# Side-chain edits in a nanobody designed against a bacterial Rieske protein

The target was a bacterial Rieske 2Fe-2S domain-containing protein.

Target sequence: MAEHVVARAAELPPGARRVVRVGRLEIGVFNVGGTLHALPNICTHQFGPLCLGHVGGTVLARAETGYRFEWGLDGQIISCPWHGLEFDLTTGRCLAYPRVRLRTYPVRVEGEEIILTA

Starting nanobody, numbered sequentially along the chain: QVQLVESGGGVVQPGRSLRLSCAASGSTSSIENMGWYRQAPGKQRELVASIRSSDGSTNYADSVKGRFTISRDNSKNTMYLQMNSLKPEDTAVYYCYARTLTPRSGYVSIITDYWGQGTQVTVSS

Structure prediction before any mutation:
């Protein structure tokens, strides 16, 4: 694995993304609420380009709300553009199939640069 | 920057044909892949057809194979979608799409997507 400069920090404010090709890999780097996360641009179902998908939230039903449907996690959930499977950007987990988890990549800010390890 | 402008949409009867065009302008030399997506009311946007700049290889959604043909005229930076044997199920807004690959450093390139405004295709009797 090697380190790659993929952006200047100022280019990825909260809510922004940058999708890069690194060698043979396609990786999306996302700023979720000030924290950087990097996921592969491959949906686990049929290899769709996940990181080109829509970022939003999802409908939640939790015991704390009596299992009422509520919108939550806005800016944290990405939907695959081909099949609509939803993934949590911060963990790589598929919401519909929680045992399915995408690999994540180390990403950090060093000085003014965003450094991806892939 | 890349700009994409679609044309050729319209209203046609089932079984007829339409040809969509997408003119690309701007930084077109960086385009790696172009294609057409469509979105029917209440449905997610879906890939219809794509064509790779490097070798002209094509990919089609199963629902349009044998009926639709994508092609590109590199001298005009224009992509076409020939739509034959149209069915009511093909009714949608059709969007031109382009993917660019911009070298950044070493092994890193930036992937960017661009979308046209869309053109309506309506197939009804």
């Amino acid at each position: 694995m090697a380190e790659h400069v993929v952006a200047r920090a100022a280019e990825l404010p909260p809510g922004a993304r940058r999708v890069v090709r690194v060698g043979r890999l396609e990786i999306g780097v996302f700023n979720v609420g000030g924290t950087l996360h990097a996921l592969p641009n491959i949906c686990t179902h049929q290899f769709g380009p996940l990181c080109l998908g829509h970022v939003g939230g999802t409908v939640l039903a939790r015991a704390e709300t009596g299992y009422r449907f509520e919108w939550g996690l806005d800016g944290q959930i990405i939907s695959c553009p081909w099949h609509g499977l939803e993934f949590d950007l911060t963990t790589g987990r598929c919401l519909a199939y929680p045992r399915v988890r995408l690999r994540t990549y180390p990403v950090r800010v060093e000085g003014e640069e965003i450094i991806l390890t892939a | 920057q890349v700009q994409l402008v679609e044309s050729g949409g319209g209203v046609v009867q089932p079984g007829r044909s339409l040809r969509l065009s997408c003119a690309a302008s701007g930084s077109t030399s960086s385009i790696e892949n172009m294609g057409w997506y469509r979105q029917a009311p209440g449905k997610q946007r879906e890939l219809v057809a794509s064509i790779r700049s490097s070798d002209g290889s094509t990919n089609y959604a199963d629902s349009v194979k044998g009926r639709f043909t994508i092609s590109r005229d590199n001298s005009k930076n224009t992509m076409y979608l020939q739509m034959n044997s149209l069915k009511p199920e093909d009714t949608a807004v059709y969007y031109c799409y382009a993917r660019t690959l911009t070298p950044r450093s070493g092994y890193v390139s930036i992937i960017t997507d661009y979308w046209g405004q869309g053109t309506q295709v309506t197939v009804s009797s």

All structures and outcomes here came from prediction, not measurement, and real binding may differ.

Step 1. In silico, Glu32Asp in CDR1 together with Ile111Phe in CDR3 improved affinity over the starting design. The shorter Asp32 gave up the salt bridge to target Arg21. Phe111 kept isoleucine's backbone hydrogen bond to target Val19 and its packing against Val19, Val20, Arg21 and Glu26, a surface the broader ring may have covered better. In the binder's framework, Tyr37 gained contact with target Leu52, while Leu47 met Trp82 and formed a backbone hydrogen bond with Pro81. Binder Arg99 also no longer sat near the like-charged target Arg21. Neither edit could be credited alone, and both entered the new parent.

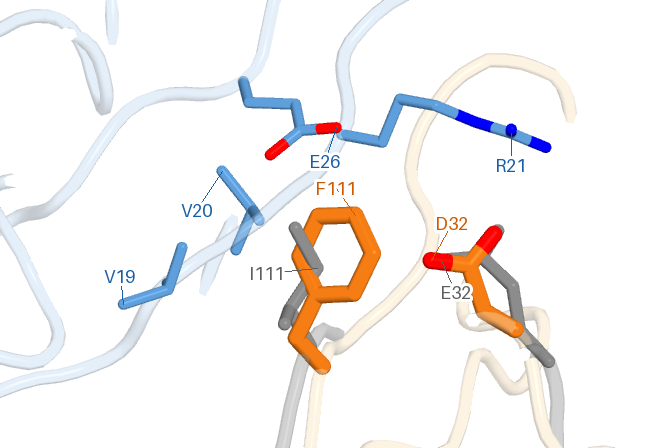
Ile111Phe and Glu32Asp, with old side chains in gray, new ones in orange and target Val19, Val20, Arg21 and Glu26 in blue. In every panel, a dashed line is a polar contact in that particular model; the description keeps to bonds found in a majority of the models.

Step 2. The variant carrying Leu101Arg and Ile110Thr, both in CDR3, had far lower predicted affinity than the parent. Leu101 had rested against target Arg21, where the new arginine set one positive charge beside another. Ile110 had packed against target Arg18 and Val20, whereas the smaller threonine only grazed the area. Binder Arg104 also lost its salt bridge to target Glu11, and binder Val108 its contact with Val6. Repulsion and thinner packing were both plausible causes, and the pair was dropped.

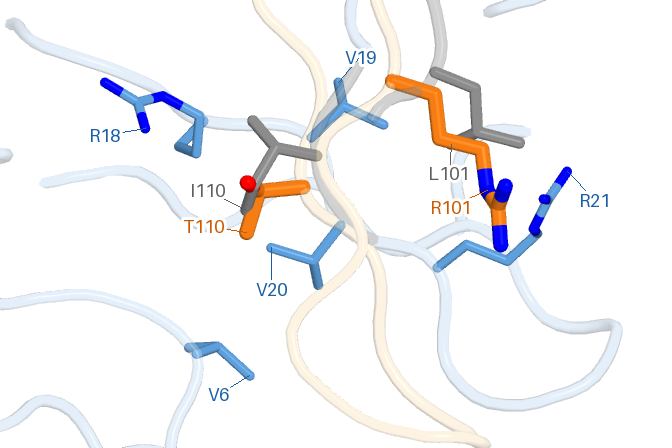
Ile110Thr and Leu101Arg, shown with target Val6, Arg18, Val19, Val20 and Arg21.

Step 3. Arg104Met with Phe111Asn, both in CDR3, greatly destabilized the modelled complex. No reliable binding arrangement emerged, so only the parent's contacts offered clues. Methionine could not reproduce Arg104's salt bridge to target Glu11, and asparagine put a small polar group where Phe111 had covered target Val19 and Val20. Either change might have been responsible, and neither was kept.

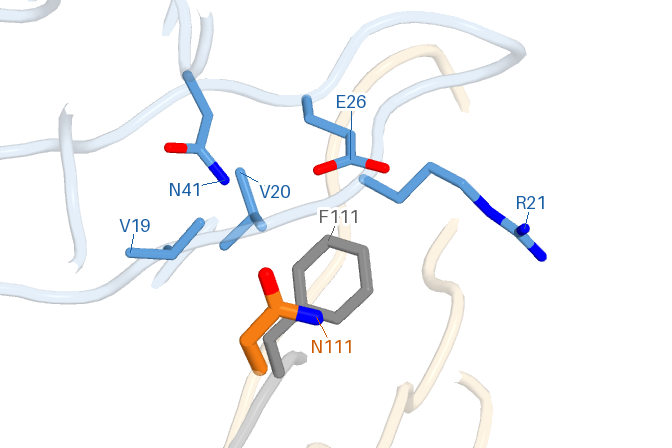
Phe111Asn laid onto the parent's pose, with target Val19, Val20, Arg21, Glu26 and Asn41.

Step 4. With Arg104Tyr in place, the target was predicted to be engaged far better than by the parent. Arginine had touched target Val6 and paired with Glu11, but had also sat near the positive Arg18. Tyrosine lay along target Val5, Val6 and Ala7, a nonpolar stretch of strand that probably suited a neutral ring better than a charge. Elsewhere, binder Tyr37 gained contact with target Pro81 and binder Gln44 hydrogen-bonded to Ser79, although binder Tyr107 lost its backbone hydrogen bond to Gly23. The salt bridge appeared dispensable, and this variant became the parent.

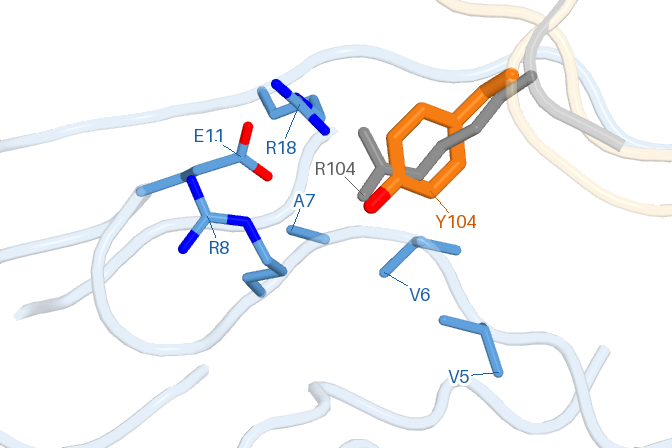
Arg104Tyr, shown with target Val5, Val6, Ala7, Arg8, Glu11 and Arg18.

Step 5. Versus the parent, the Asp113Leu variant was predicted to be much the weaker binder. Asp113, late in CDR3, had lain against target Leu52, so a hydrophobic replacement might have seemed a natural match. Yet leucine made no lasting contact and the binder shifted on the target. Binder Tyr37 and Tyr97 came away from Leu52, and Gln44 lost its hydrogen bond to target Ser79. The aspartate may have helped shape the base of the loop, and it was retained.

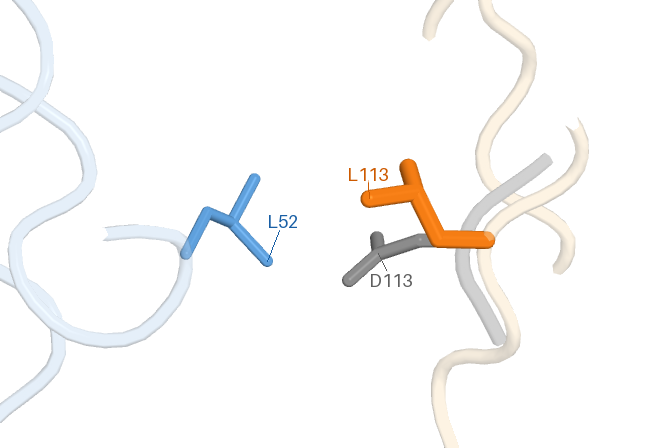
Asp113Leu, shown with target Leu52.

Step 6. Computed affinity fell sharply from the parent's with Val108Asp and Ser109Lys in CDR3, and the binder could not be placed with confidence. In the parent, Val108 nestled against target His4, Val6 and Val20, and Ser109 formed a backbone hydrogen bond with target Arg21. In that arrangement, the edits would have pushed a carboxylate into a largely nonpolar site and brought a positive charge near an arginine. Both were discarded.

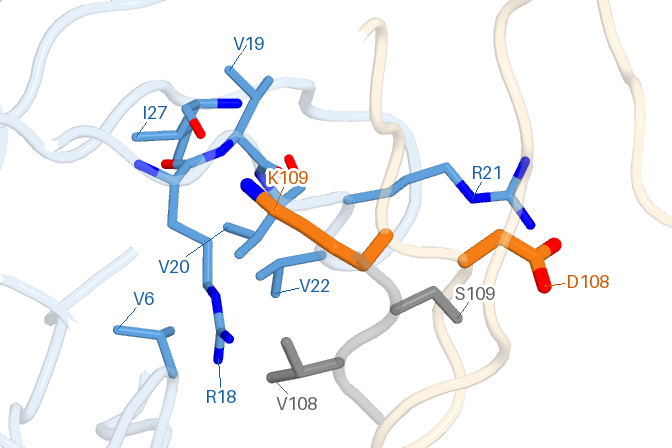
Val108Asp and Ser109Lys laid onto the parent's pose, with target residues including Val6, Val20 and Arg21.

Step 7. The CDR3 variant Ser105Ala had lower predicted affinity than the parent. Serine and alanine each only brushed target Val5, so the contacts did not explain the decline. The hydroxyl may have mattered to the loop's own conformation. Ser105 stayed.

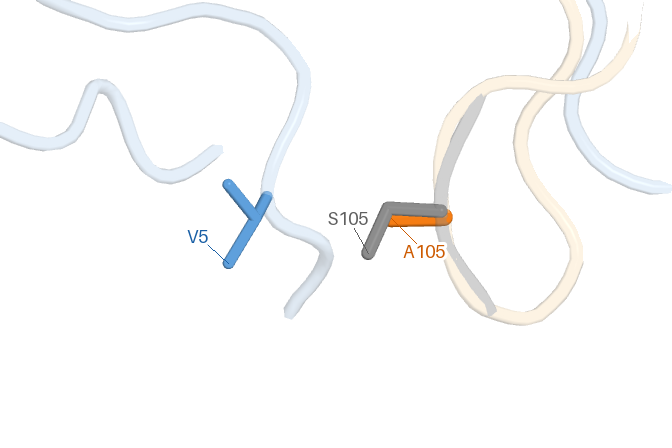
Ser105Ala, shown with target Val5.

Step 8. Leu101Ile left the stability of the modelled complex essentially unchanged. Isoleucine leaned on target Arg21 just as leucine had. An arginine side chain offers a hydrocarbon stretch as well as a charge, and either isomer could apparently pack there. The parent kept Leu101.

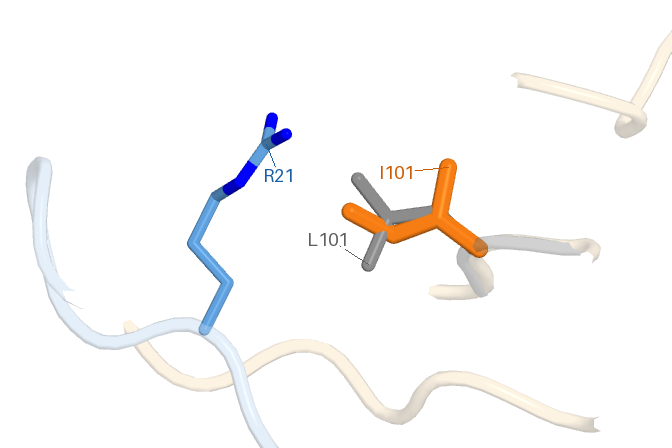
Leu101Ile, shown with target Arg21.

Step 9. With Leu101Asp and Val108Trp, predicted engagement of the target was far worse than the parent's, and no dependable pose was found. Aspartate could in principle have paired with target Arg21, but it removed leucine's nonpolar contact. Tryptophan may have been too large for valine's place among target His4, Val6 and Val20. The effects could not be separated, and neither edit went forward.

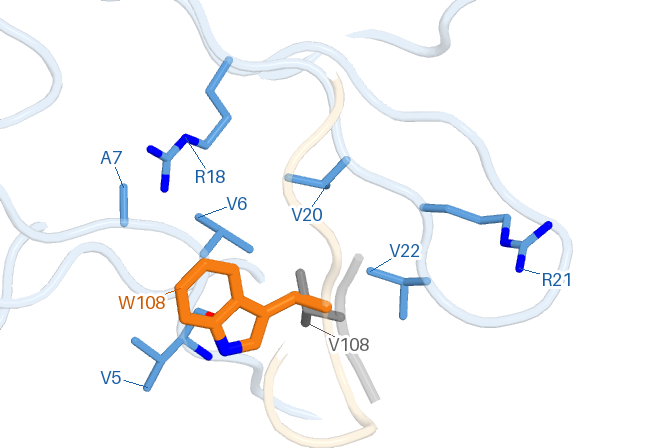
Val108Trp laid onto the parent's pose, with target residues including Val6, Val20 and Val22.

Step 10. The variant combining Tyr104Leu and Val108Ala was expected to bind far more weakly than the parent. Leucine held no consistent contact where tyrosine had covered target Val5, Val6 and Ala7. Ala108 still touched target Val20 and gained a backbone hydrogen bond to Val5, but lost His4 and Val6. Binder Tyr107 picked up contacts with target Val5 and Ala7, which seemingly did not make up for shrinking these neighboring side chains. The parent stood.

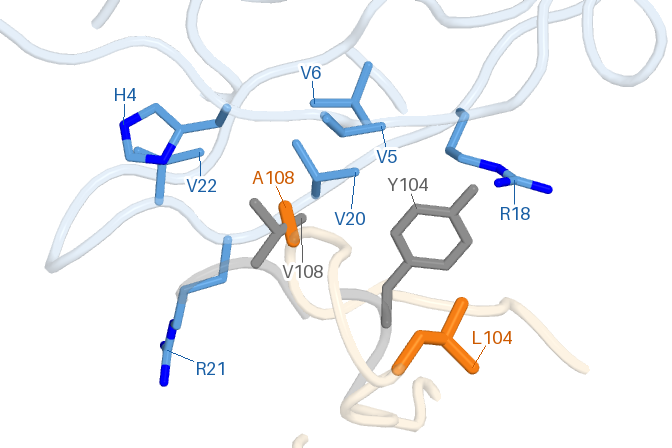
Val108Ala and Tyr104Leu, shown with target residues including His4, Val5, Val6 and Val20.

Step 11. In silico, the Val108Leu variant's affinity was on par with the parent's. Leucine preserved the contacts with target His4, Val6 and Val20 and also reached Val22. The site thus seemed to have room for a slightly longer aliphatic side chain, though the extra contact brought no evident benefit. Val108 was retained.

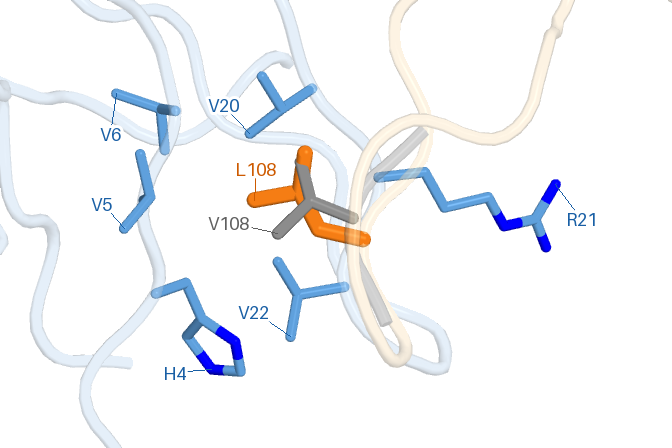
Val108Leu, shown with target residues including His4, Val6, Val20 and Val22.

Step 12. Arg99Thr with Tyr104His, both in CDR3, gave far lower predicted affinity than the parent. Threonine lost Arg99's salt bridge to target Glu26 and found no stable partner. Histidine stayed against target Val5 and Val6 and hydrogen-bonded to the Val5 backbone, but no longer covered Ala7. Binder Tyr37, Tyr97 and Trp115 all lost contact with target Leu52, so the disturbance extended beyond the edited positions. Which edit drove it was unclear, and both were dropped.

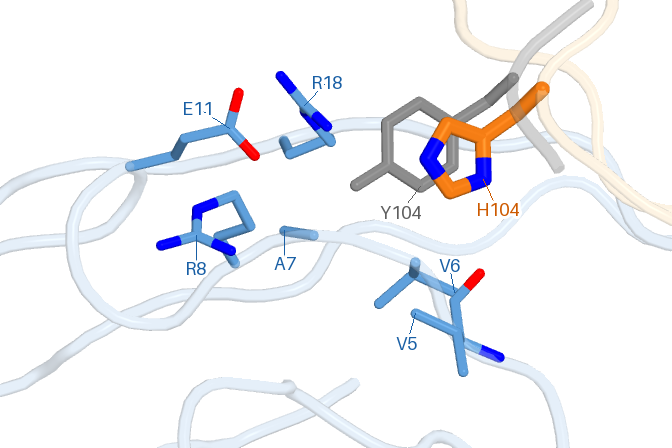
Tyr104His, shown with target residues including Val5, Val6 and Ala7.

Step 13. Ser105Arg with Ile110Asn strongly destabilized the predicted complex. Arg105 packed against target Val5 and formed a salt bridge with target Glu113, and binder Tyr107 regained its backbone hydrogen bond to Gly23. However, Asn110 merely skimmed the surface where isoleucine had packed against target Arg18, and binder Asp113 lost contact with Leu52. The resemblance to step 2 suggested that a small polar residue suited position 110 poorly, though neither step tested that alone. The parent was unchanged.

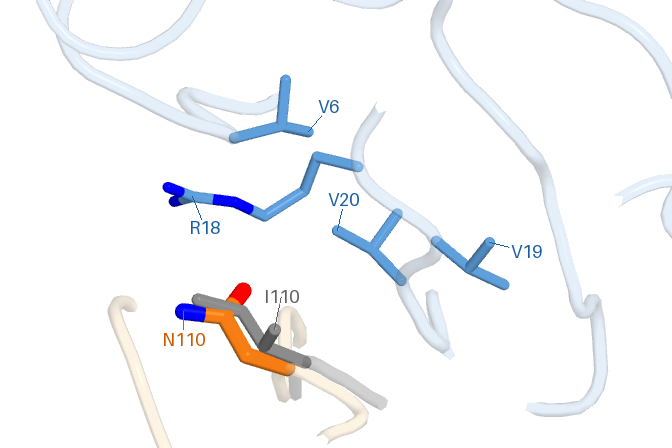
Ile110Asn, shown with target Val6, Arg18, Val19 and Val20.

Step 14. With Tyr97Lys and Val108Tyr in place, the model engaged the target far less well than the parent did and settled on no trustworthy arrangement. Tyr97, at the start of CDR3, had packed against target Leu52, and lysine exchanged that ring for a flexible, charged chain. Tyrosine at 108, like tryptophan earlier, may have overfilled the space by target Val6 and Val20. Neither edit was adopted.

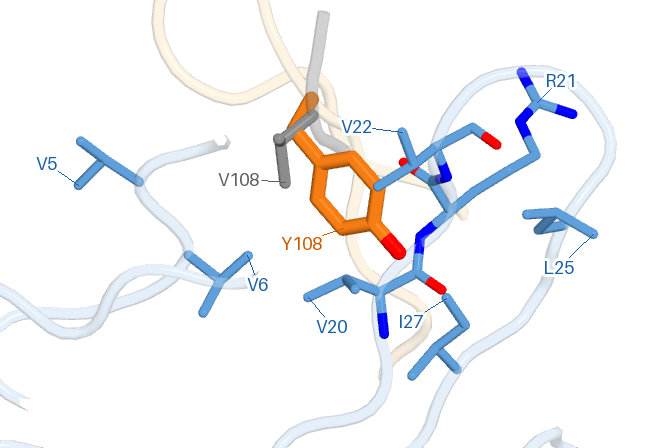
Val108Tyr laid onto the parent's pose, with target residues including Val6, Val20 and Val22.

Step 15. Versus the parent, Ser109Pro was predicted to make a far weaker binder, with no convincing bound pose. Ser109 had formed a backbone hydrogen bond with target Arg21, which, with the bond from binder Phe111 to Val19, held CDR3 alongside a target strand. Proline lacks an amide hydrogen and restricts the backbone, so it probably broke this pairing. Ser109 stayed.

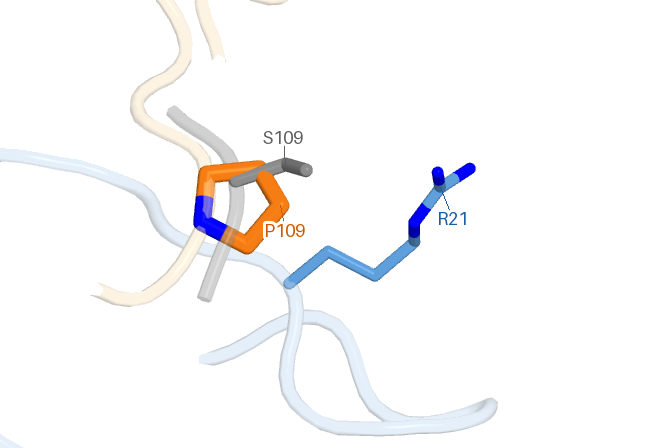
Ser109Pro, shown with target Arg21.

Step 16. Computed affinity with Tyr107Ala and Ser109Asp, both in CDR3, was about level with the parent's. Tyr107 had only lightly touched target Arg21, Val22 and Gly23, and alanine was similarly peripheral. Asp109 preserved the backbone hydrogen bond to target Arg21 and added a salt bridge to it. Both edits may have been neutral, or a gain from one may have offset a loss from the other. They were not carried forward.

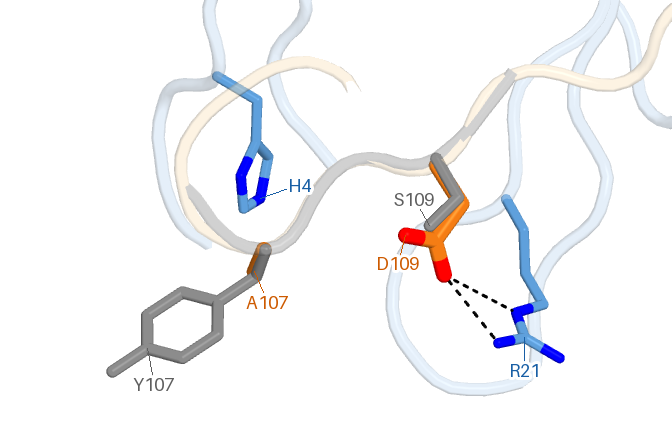
Ser109Asp and Tyr107Ala, shown with target His4 and Arg21.

Step 17. The variant with Ser109Gly and Ile110Arg had much lower predicted affinity than the parent. Glycine kept the backbone hydrogen bond to target Arg21 but may have made the strand more flexible. Arg110 still packed against target Arg18 and gained a salt bridge to Glu11, at the price of lying close to Arg18's positive charge, much as Arg104 once had. The binder also moved on the target. Neither edit could be singled out, and both were set aside.

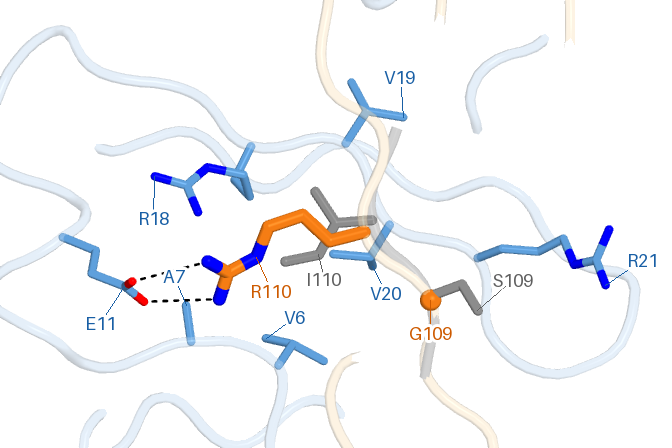
Ile110Arg and Ser109Gly, shown with target residues including Glu11, Arg18 and Arg21.

Step 18. Arg99Glu severely destabilized the modelled complex, leaving the binder's position uncertain. Arg99 had formed a salt bridge with target Glu26, and reversing its charge would have both removed that attraction and brought like charges together. This supported a role for the salt bridge, which threonine had also lost in step 12. Arg99 was kept.

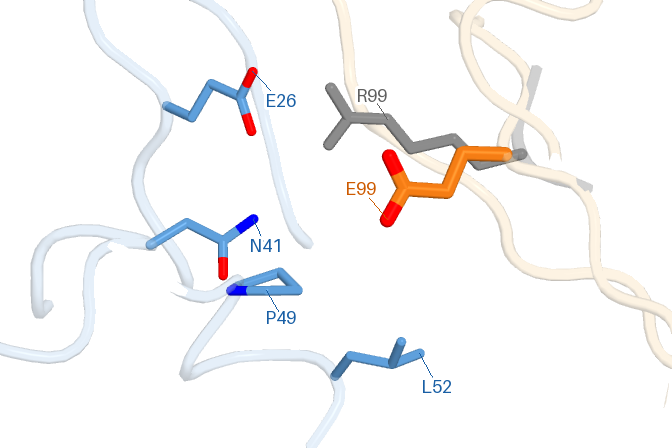
Arg99Glu laid onto the parent's pose, with target Glu26, Asn41, Pro49 and Leu52.

The best design overall was the parent from step 4, carrying Glu32Asp, Ile111Phe and Arg104Tyr. It was predicted to bind far better than the starting nanobody, with a confidently modelled interface.

Final sequence: QVQLVESGGGVVQPGRSLRLSCAASGSTSSIDNMGWYRQAPGKQRELVASIRSSDGSTNYADSVKGRFTISRDNSKNTMYLQMNSLKPEDTAVYYCYARTLTPYSGYVSIFTDYWGQGTQVTVSS

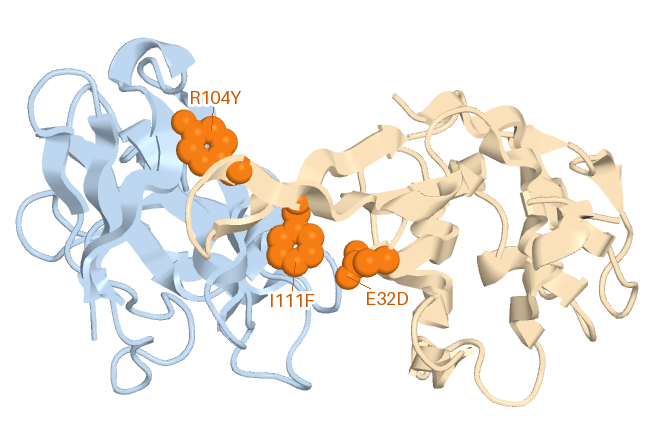
The whole final complex, with the target in pale blue, the binder in pale orange and side chains that differ from the start as orange spheres.

The predictions favored a CDR3 paired along the target strand from Val19 to Arg21 through the backbones of binder residues 109 and 111, with serine or perhaps aspartate at 109. Around that pairing, they favored nonpolar coverage: tyrosine at 104 over target Val5 to Ala7, valine or leucine at 108 against His4, Val6 and Val20, and leucine or isoleucine at 101 against Arg21. Isoleucine at 110 and phenylalanine at 111 fitted the same pattern, although neither was tested alone. Binder Arg99 opposite target Glu26 was the best-supported charge pair, and serine was preferred to alanine at 105.

The modelled interface also relied on a second patch, where binder Tyr37, Tyr97, Asp113 and Trp115 surrounded target Leu52, while Gln44, Leu47 and Asn59 met Ser79, Pro81 and Trp82. Aspartate was favored over leucine at 113, but most of this patch was never edited.

The clearest things to avoid, by these predictions, were proline at 109, an acid at 99 and leucine at 113. Paired edits also cautioned against aromatic or charged residues at 108, small polar residues at 110 or 111, and positive charges near target Arg18 or Arg21. No variant that added a salt bridge was predicted to bind better, whereas the largest gain came from trading one for aromatic packing.